Side-chain changes in a nanobody modelled against a Leptolyngbyaceae Apple domain-containing protein

The starting design was a 114-residue nanobody that sat against a strand and neighbouring loops of its target, an Apple domain-containing protein from unclassified Leptolyngbyaceae. Nothing here was measured: all structures and outcomes were computed.

Target sequence, possibly one domain of the protein: MAILSFSLLATANPSFVIEFRTDRAGMDYNRFTVNSMEECLNACQRDSQCQAFTYVSPGYQPPDLNNQSPICWLKDGVPSAARRTGMISGVRQ

Starting nanobody: QVQLQESGGGLVQAGGSLRLSCAASGSISSFDAMGWYRQAPGKQREFVAISFEDFIIYAGSVKGRFTISRDNAKNTVYLQMNSLEPEDTAVYYCNVQKGLKPYWGQGTQVTVSA

Here is the predicted structure of the unmutated complex.
């Protein structure tokens, strides 16, 4: 007897805990500009390998990057938290 | 130690309004961020609105309908919820952050009937 598995579309978003003034440096696998923290969160949510993100406000990256737009960093692990002005991190629960 | 007390939840018909309050008490008298998350039945908890310094961040699903505000003298954060929809039905949790440490309330139920 064959059992036909029917995958229901999951509409629930994975829970993220949002961490203000928090950097989680390292384990980066992607980087790109965004318009908001929510765009960064959504990008991480859509990618199953993404375990955390760090959103960096304009002007808070090192001078070499000289970011005029917010930058989203996606991470395939959960680096240690550190207090950092201008940064918002999120961790997949 | 911090204690968070949510209030203002309840049953409301679609299109109605509710205002949630969360008063923080205990040894910490100021917070870097205060805000709201929610968890609908069978779903994971999601952020709703957060007030942090000069910034306010809303989830896309509530932008334009919900308004967060703070009264720092009372260590209290509010969520004004207008144009409520059945999809807003959830337990709403207060969350506050001091340094790297988050604190959570026990939640208040909001039920929006069609």
């Amino acid at each position: 007897m064959a059992i036909l598995s029917f995958s229901l579309l999951a509409t629930a978003n994975p829970s993220f805990v949002i961490e203000f003034r928090t950097d989680r440096a390292g384990m980066d696998y992607n980087r790109f500009t965004v318009n908001s923290m929510e765009e960064c969160l959504n990008a991480c949510q859509r990618d199953s390998q993404c375990q955390a993100f760090t959103y960096v406000s304009p002007g808070y990256q090192p001078p070499d990057l000289n970011n005029q737009s917010p930058i989203c960093w996606l991470k395939d692990g959960v680096p240690s938290a550190a207090r950092r002005t201008g940064m918002i991190s999120g961790v997949r629960q | 130690q911090v204690q968070l007390q949510e209030s203002g939840g309840g049953l409301v018909q679609a299109g109605g309004s509710l205002r949630l309050s969360c008063a923080a008490s205990g040894s910490i008298s100021s917070f870097d961020a205060m805000g709201w998350y929610r968890q609908a039945p069978g779903k994971q908890r999601e952020f709703v609105a957060i007030s942090f310094e000069d910034f306010i961040i809303y989830a896309g699903s509530v932008k334009g309908r919900f308004t967060i505000s703070r009264d720092n003298a009372k260590n209290t954060v509010y969520l004004q919820m207008n144009s409520l929809e059945p999809e807003d039905t959830a337990v709403y949790y207060c969350n506050v952050q001091k340094g790297l440490k988050p604190y959570w309330g026990q939640g208040t139920q909001v039920t929006v009937s069609a």

Residues are numbered sequentially along each chain, not by an antibody scheme. Binder residues Ala33 (CDR1), Ile50, Phe52 and Ile57 (CDR2) and Gln97 (CDR3) surrounded target Phe20. Binder Asp32 and Glu53 formed salt bridges with target Arg21, Asp32 also reached Arg83, and binder Leu100 lay against target Thr22, Ala81, Ala82 and Arg83. The framework contributed too, notably through a hydrogen bond from Tyr37 to the backbone of target Ile18. Each trial changed the binder and was compared with the template, the best design up to that point.

1. Leucine was put in place of Phe52, which packed against target Phe20 and Arg21, and serine in place of Gly99 in CDR3, which grazed target Arg83. Predicted binding was reduced, and the template stayed. No reliable pose emerged, so the cause remained unclear.

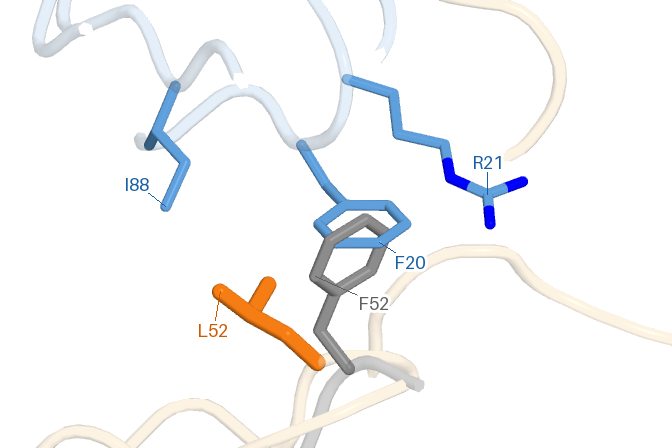
Leucine in place of Phe52 near target Phe20, Arg21 and Ile88, with the old side chain gray, the new one orange and target residues blue. Only one of the repeated predictions is pictured each time, with dashes for its possible hydrogen bonds; the text goes by what most predictions agree on, which may be fewer bonds.

2. Asparagine went in place of Phe52, the neighbour of target Phe20 and Arg21, and leucine in place of Ile57, which touched target Phe20 and Met37. Predicted binding was greatly improved, and both changes entered the template. Asn52 still contacted Phe20, while Leu57 lay against Met37 and Glu38 in the target's helix. Binder Phe55 now reached Phe20, and framework Glu46 hydrogen-bonded to target Asn13. The pair may have let CDR2 settle more closely around Phe20.

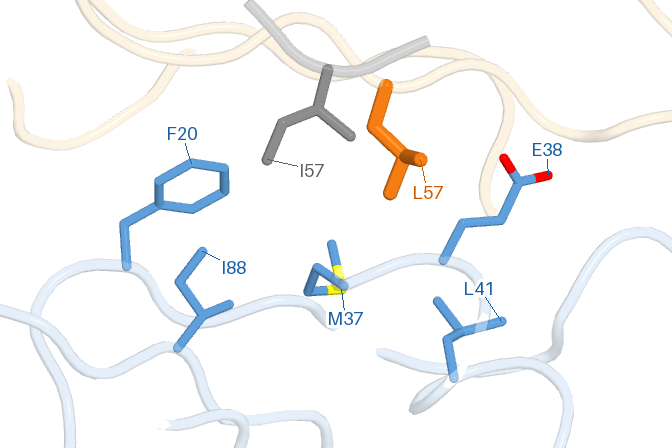
Leucine in place of Ile57, with target Phe20, Met37, Glu38 and Leu41.

3. This trial had valine in place of both Ile50 and Asn52, and aspartate in place of Leu100. The first two had touched target Phe20, Ile50 also meeting Ile18, and Leu100 had covered Thr22 and Ala81 to Arg83. Predicted binding was sharply reduced, and none of the changes was kept. The variant could not be placed with confidence. A carboxylate may have suited the two alanines poorly, despite the arginine nearby.

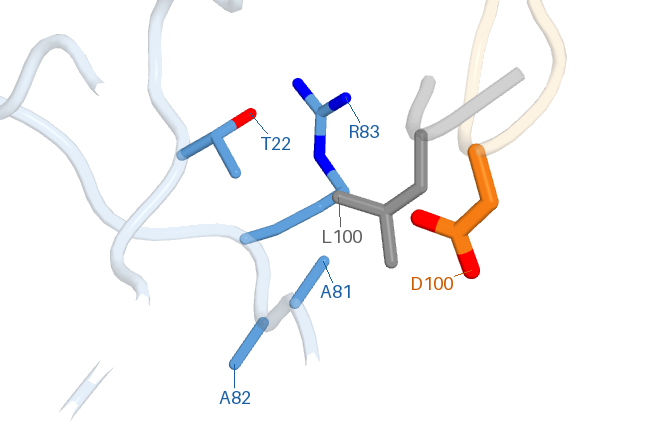
Aspartate in place of Leu100, overlaid on the template's pose, with target Thr22, Ala81, Ala82 and Arg83.

4. Threonine was tried in place of Ile50, which rested on target Ile18 and Phe20, with leucine in place of Gln97. That glutamine packed against target Glu19 and Phe20 and hydrogen-bonded to Thr22 and the Phe20 backbone. The result was greatly reduced predicted binding, so the template stood. The pose was uncertain, but leucine cannot make those hydrogen bonds and threonine brings a hydroxyl to a nonpolar patch; either could have mattered.

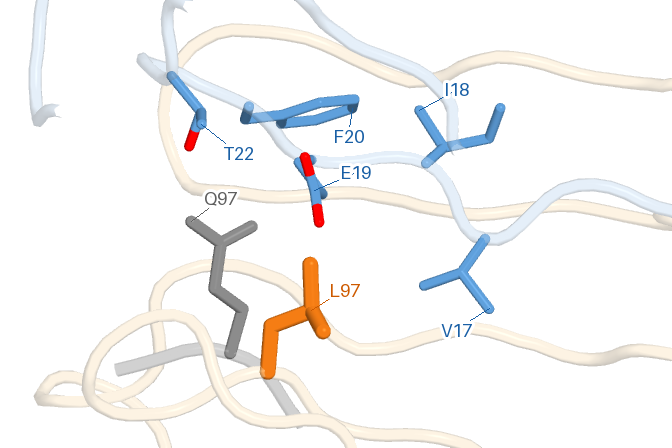
Leucine in place of Gln97, with target Val17 to Phe20 and Thr22.

5. Glycine went in place of Ala33, which touched target Phe20, and valine in place of Ile50, which touched Ile18 and Phe20. With these, predicted binding was improved, and the variant became the template. Val50 kept both contacts, while Gly33 only brushed Phe20. Trimming the side chains may have given the ring more room. Valine at this position was thus unlikely to have been the sole problem in trial 3.

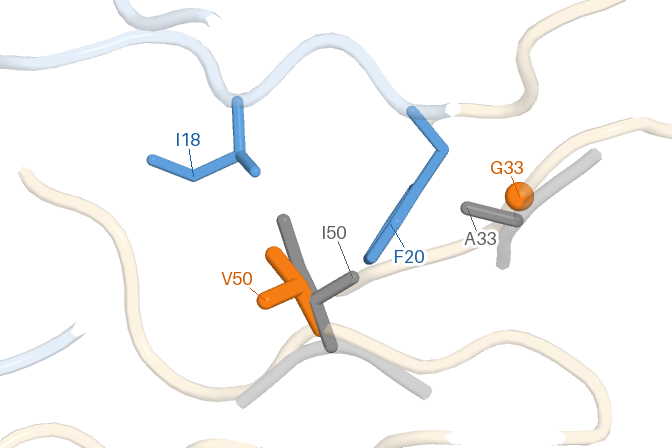
Valine in place of Ile50 and glycine in place of Ala33, with target Ile18 and Phe20.

6. The changes were asparagine in place of Ser51, a CDR2 residue at the fringe of target Phe20, and serine in place of Leu100, which covered target Thr22 and Ala81 to Arg83. Predicted binding was reduced, and both were dropped. Asn51 remained peripheral, and Ser100 scarcely reached the loop from Ala81 to Arg83, suggesting that lost nonpolar packing was the cost.

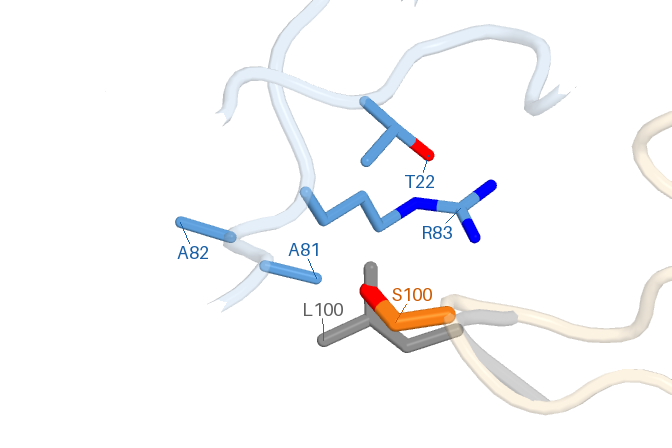
Serine in place of Leu100, with target Thr22, Ala81, Ala82 and Arg83.

7. Serine was placed at Gly33, which brushed target Phe20, and aspartate in place of Asn52, which packed against it. Phenylalanine went in place of Leu100, on target Thr22 and Ala81 to Arg83. The template was retained, as predicted binding was greatly reduced. Ser33 met Phe20, Asp52 added a salt bridge to Arg21, and Phe100 kept the leucine's partners. However, the binder shifted, and its Asp32 lost the bonds to Arg21 and Arg83. The new contacts apparently did not repay that displacement.

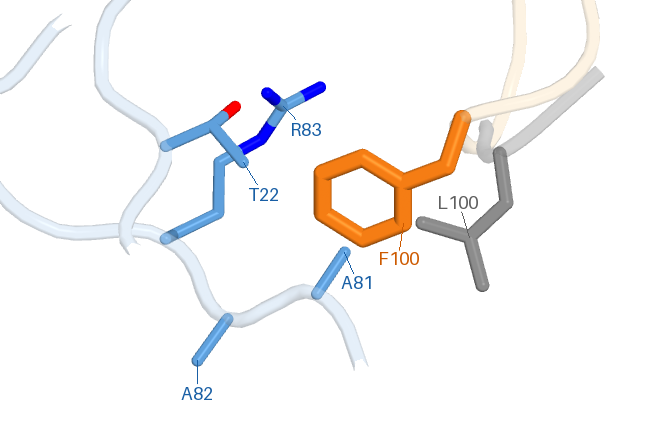
Phenylalanine in place of Leu100, with the template overlaid on the variant's pose beside target Thr22, Ala81, Ala82 and Arg83.

8. Phenylalanine went in place of Asp32, the salt-bridge partner of target Arg21 and Arg83, and isoleucine in place of Gln97, which hydrogen-bonded to target Phe20 and Thr22. Predicted binding was much reduced, and the variant was set aside. Phe32 packed against Phe20 and both arginines, but Ile97 merely grazed Val17. Binder Phe55 also left target Met37, and Leu100 left Thr22. As in trial 4, losing the glutamine's hydrogen bonds was a plausible cause.

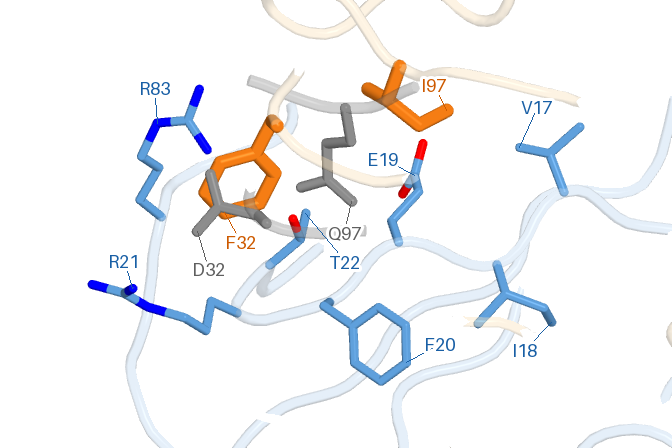
Phenylalanine in place of Asp32 and isoleucine in place of Gln97, with target Val17 to Thr22 and Arg83.

9. Asparagine in place of Asp32, which paired with both target arginines, was combined with phenylalanine in place of Asp54, a CDR2 residue barely reaching Arg21. This reduced predicted binding and left the template as it was. Asn32 and Phe54 made only glancing contacts, so the salt bridges seemed to have been given up for nothing.

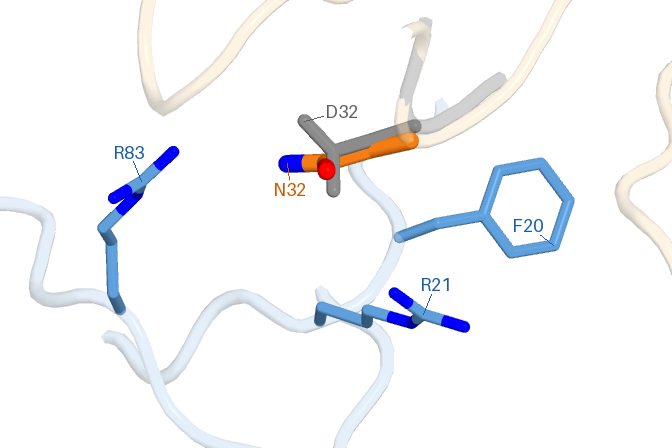
Asparagine in place of Asp32, with target Phe20, Arg21 and Arg83.

10. Glutamine went in place of Asp32 and tyrosine in place of Glu53. Both acids had paired with target Arg21, and Asp32 with Arg83 too. Predicted binding was reduced, and neither change was carried forward. Gln32 only skimmed Phe20 and the arginines, and Tyr53 found no stable partner, probably leaving this positive patch poorly matched.

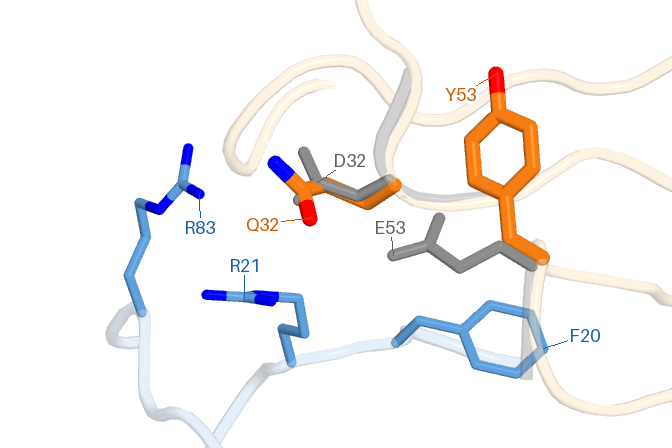
Glutamine in place of Asp32 and tyrosine in place of Glu53, with target Phe20, Arg21 and Arg83.

11. Alanine was tried in place of Ser51, at the edge of target Phe20, and asparagine in place of Leu100, on target Thr22 and Ala81 to Arg83. Reduced predicted binding meant that the template remained. Ala51 stayed marginal, and Asn100 hardly touched the loop. Since asparagine is near leucine in size, this hinted that nonpolar character mattered there.

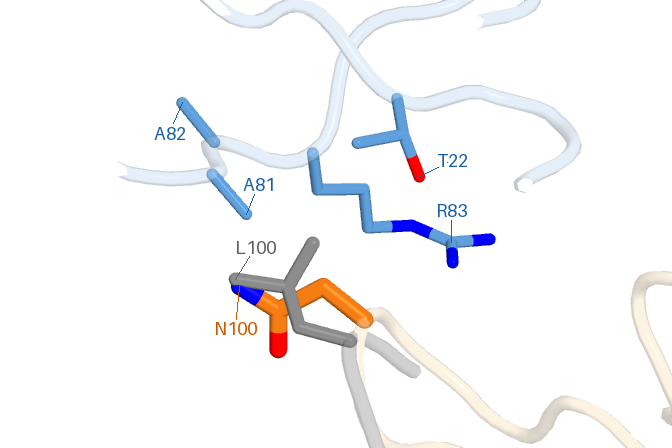
Asparagine in place of Leu100, with target Thr22, Ala81, Ala82 and Arg83.

12. Tyrosine went in place of Asp32, which paired with target Arg21 and Arg83, and isoleucine in place of Leu100, which covered Thr22 and Ala81 to Arg83. Leucine went in place of Pro102, a CDR3 residue with no lasting target contact. Predicted binding was improved, and all three joined the template. Tyr32 packed against Phe20 and both arginines and hydrogen-bonded to Arg83. Ile100 held Ala81 to Arg83, and Leu102 brushed Val17 to Glu19. Aromatic rings pack well against arginine, so the ring and hydroxyl may have made up for the salt bridges, though no change was tested alone.

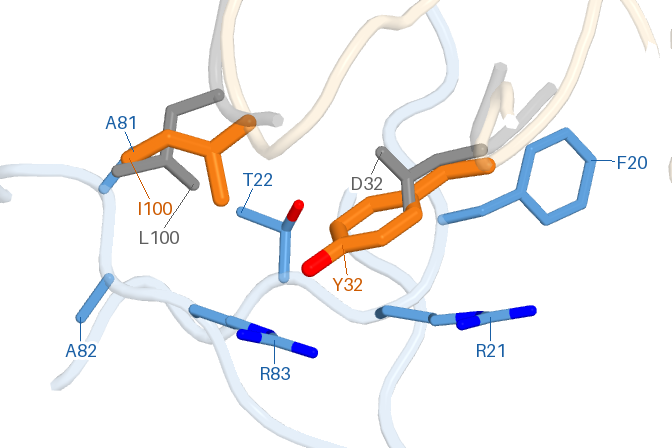
Isoleucine in place of Leu100 and tyrosine in place of Asp32, with target Phe20 to Thr22 and Ala81 to Arg83.

13. This variant carried aspartate in place of Ser51, which grazed target Phe20, and valine in place of Ile100, which lay on target Ala81 to Arg83. Its predicted binding was reduced, and it was not adopted. Asp51 stayed peripheral, Val100 exchanged Ala81 for Thr22, and framework Gln44 gained contact with target Gln93. These contacts did not clearly explain the loss.

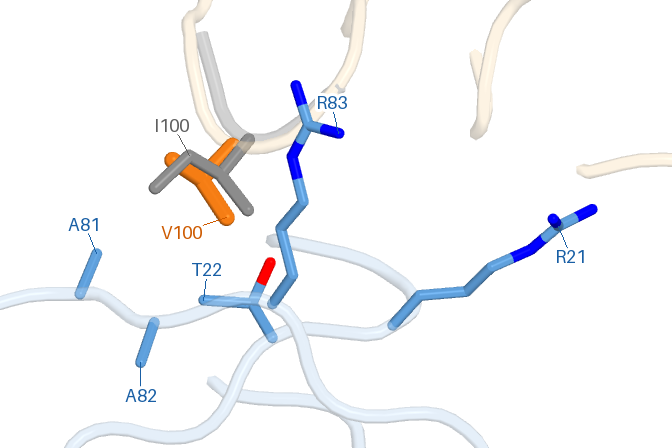
Valine in place of Ile100, with target Arg21, Thr22 and Ala81 to Arg83.

14. Phenylalanine went in place of Val50, which packed against target Ile18 and Phe20, and methionine in place of Asn95, a CDR3 residue just reaching target Val17. Predicted binding was greatly reduced; the template stayed. No dependable pose was found, perhaps because a ring was too large for the space that valine filled.

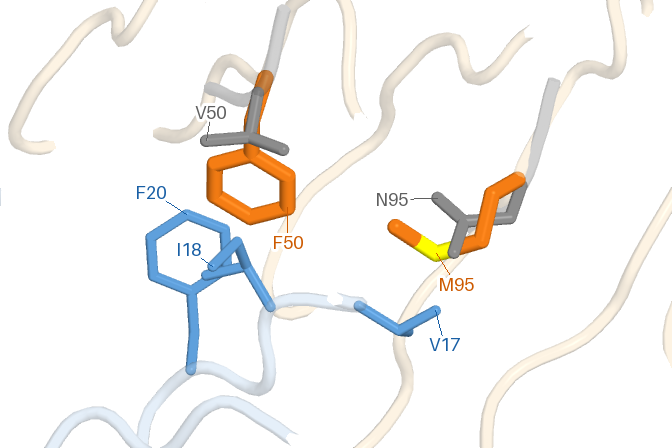
Phenylalanine in place of Val50 and methionine in place of Asn95, overlaid on the template's pose, with target Val17, Ile18 and Phe20.

15. Tryptophan was put in place of Gly33, isoleucine in place of Val50 and valine in place of Phe55. All three had bordered target Phe20, glycine only lightly, with Val50 also touching Ile18 and Phe55 touching Met37. The changes sharply reduced predicted binding and were discarded. The binder's placement was uncertain. Isoleucine had been accommodated earlier, so crowding by tryptophan or loss of the Phe55 ring seemed likelier causes.

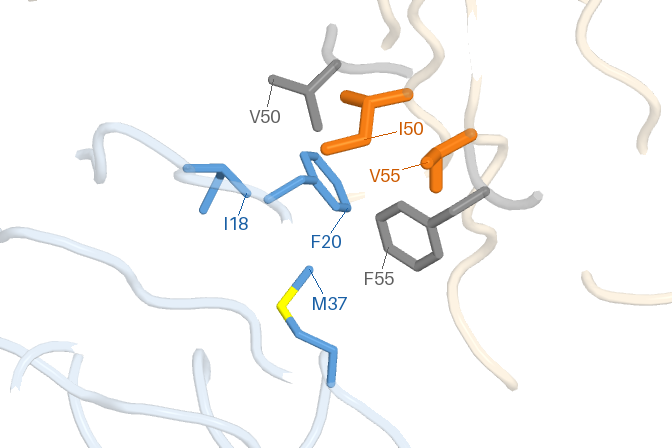
Isoleucine in place of Val50 and valine in place of Phe55, with target Ile18, Phe20 and Met37.

16. Isoleucine went in place of both Tyr32, which engaged target Phe20, Arg21 and Arg83, and Val50, which touched Ile18 and Phe20. Aspartate went in place of Leu57, which lay against target Glu38. Predicted binding was greatly reduced, and the template was kept. Without a trustworthy pose, repulsion between Asp57 and Glu38 and loss of the tyrosine's contacts were only possible explanations.

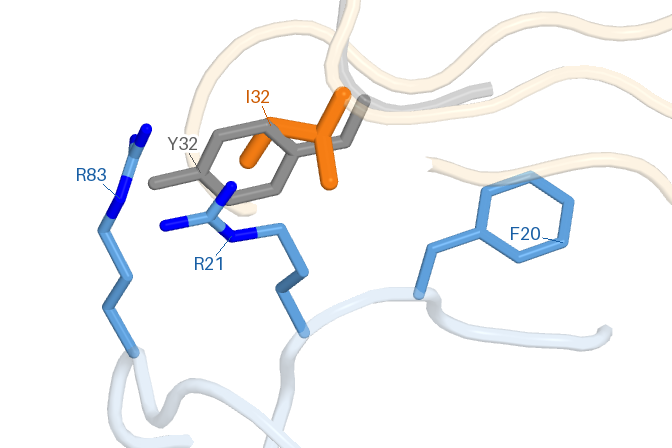
Isoleucine in place of Tyr32, with target Phe20, Arg21 and Arg83.

17. Phenylalanine was tried in place of Ser51, which grazed target Phe20, and valine in place of Asn52, which packed against it. Predicted binding was much reduced, and neither was retained. Both positions kept similar contacts, but binder Val50 left target Ile18, Phe55 left Phe20, and framework Phe47 lost its backbone hydrogen bond to target Pro14. The changes may have disturbed the seating of CDR2.

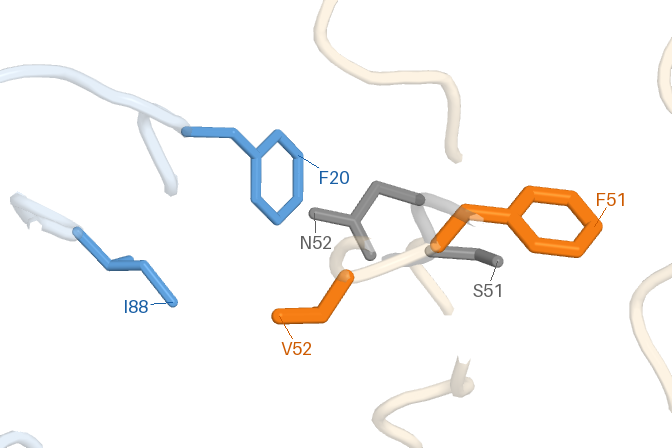
Valine in place of Asn52 and phenylalanine in place of Ser51, with target Phe20 and Ile88.

The best design overall came from trial 12. It carried Tyr32, Gly33, Val50, Asn52, Leu57, Ile100 and Leu102, its interface was modelled with confidence, and its predicted binding was greatly improved over the start.

Final nanobody: QVQLQESGGGLVQAGGSLRLSCAASGSISSFYGMGWYRQAPGKQREFVAVSNEDFILYAGSVKGRFTISRDNAKNTVYLQMNSLEPEDTAVYYCNVQKGIKLYWGQGTQVTVSA

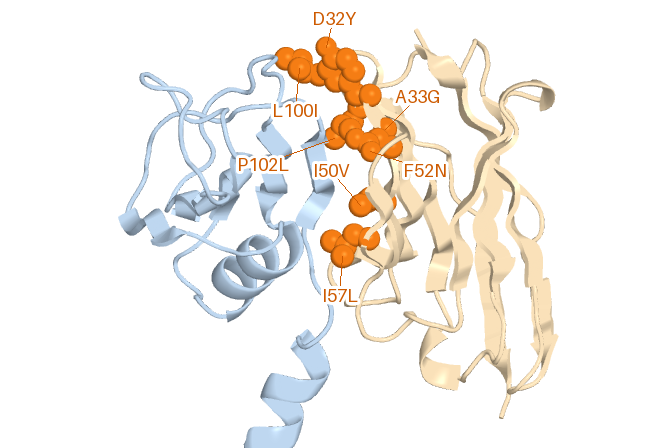
The final complex, with the target pale blue, the binder pale orange and side chains differing from the start as orange spheres.

The predictions favored a close but uncrowded fit around target Phe20, with glycine at binder position 33, valine at 50, asparagine at 52 and phenylalanine at 55. They favored keeping Gln97 to hydrogen-bond to the target's Phe20 backbone and Thr22, and a medium-sized aliphatic residue, leucine or isoleucine, at 100 against Ala81 to Arg83. Target Arg21 and Arg83 were best served by tyrosine or aspartate at 32, with Glu53 retained, and the helix by leucine at 57. Unchanged framework residues, including Tyr37, Glu46, Phe47 and Trp104, supported the interface along target Asn13 to Ile18.

Because changes always came in groups, these preferences are inferences. On that footing, the predictions argued against bulky rings at 33, 50 or 51, replacing Ser51 or Asn52, neutral amides at 32, nonpolar residues at 97, polar residues at 100, and an acid facing target Glu38.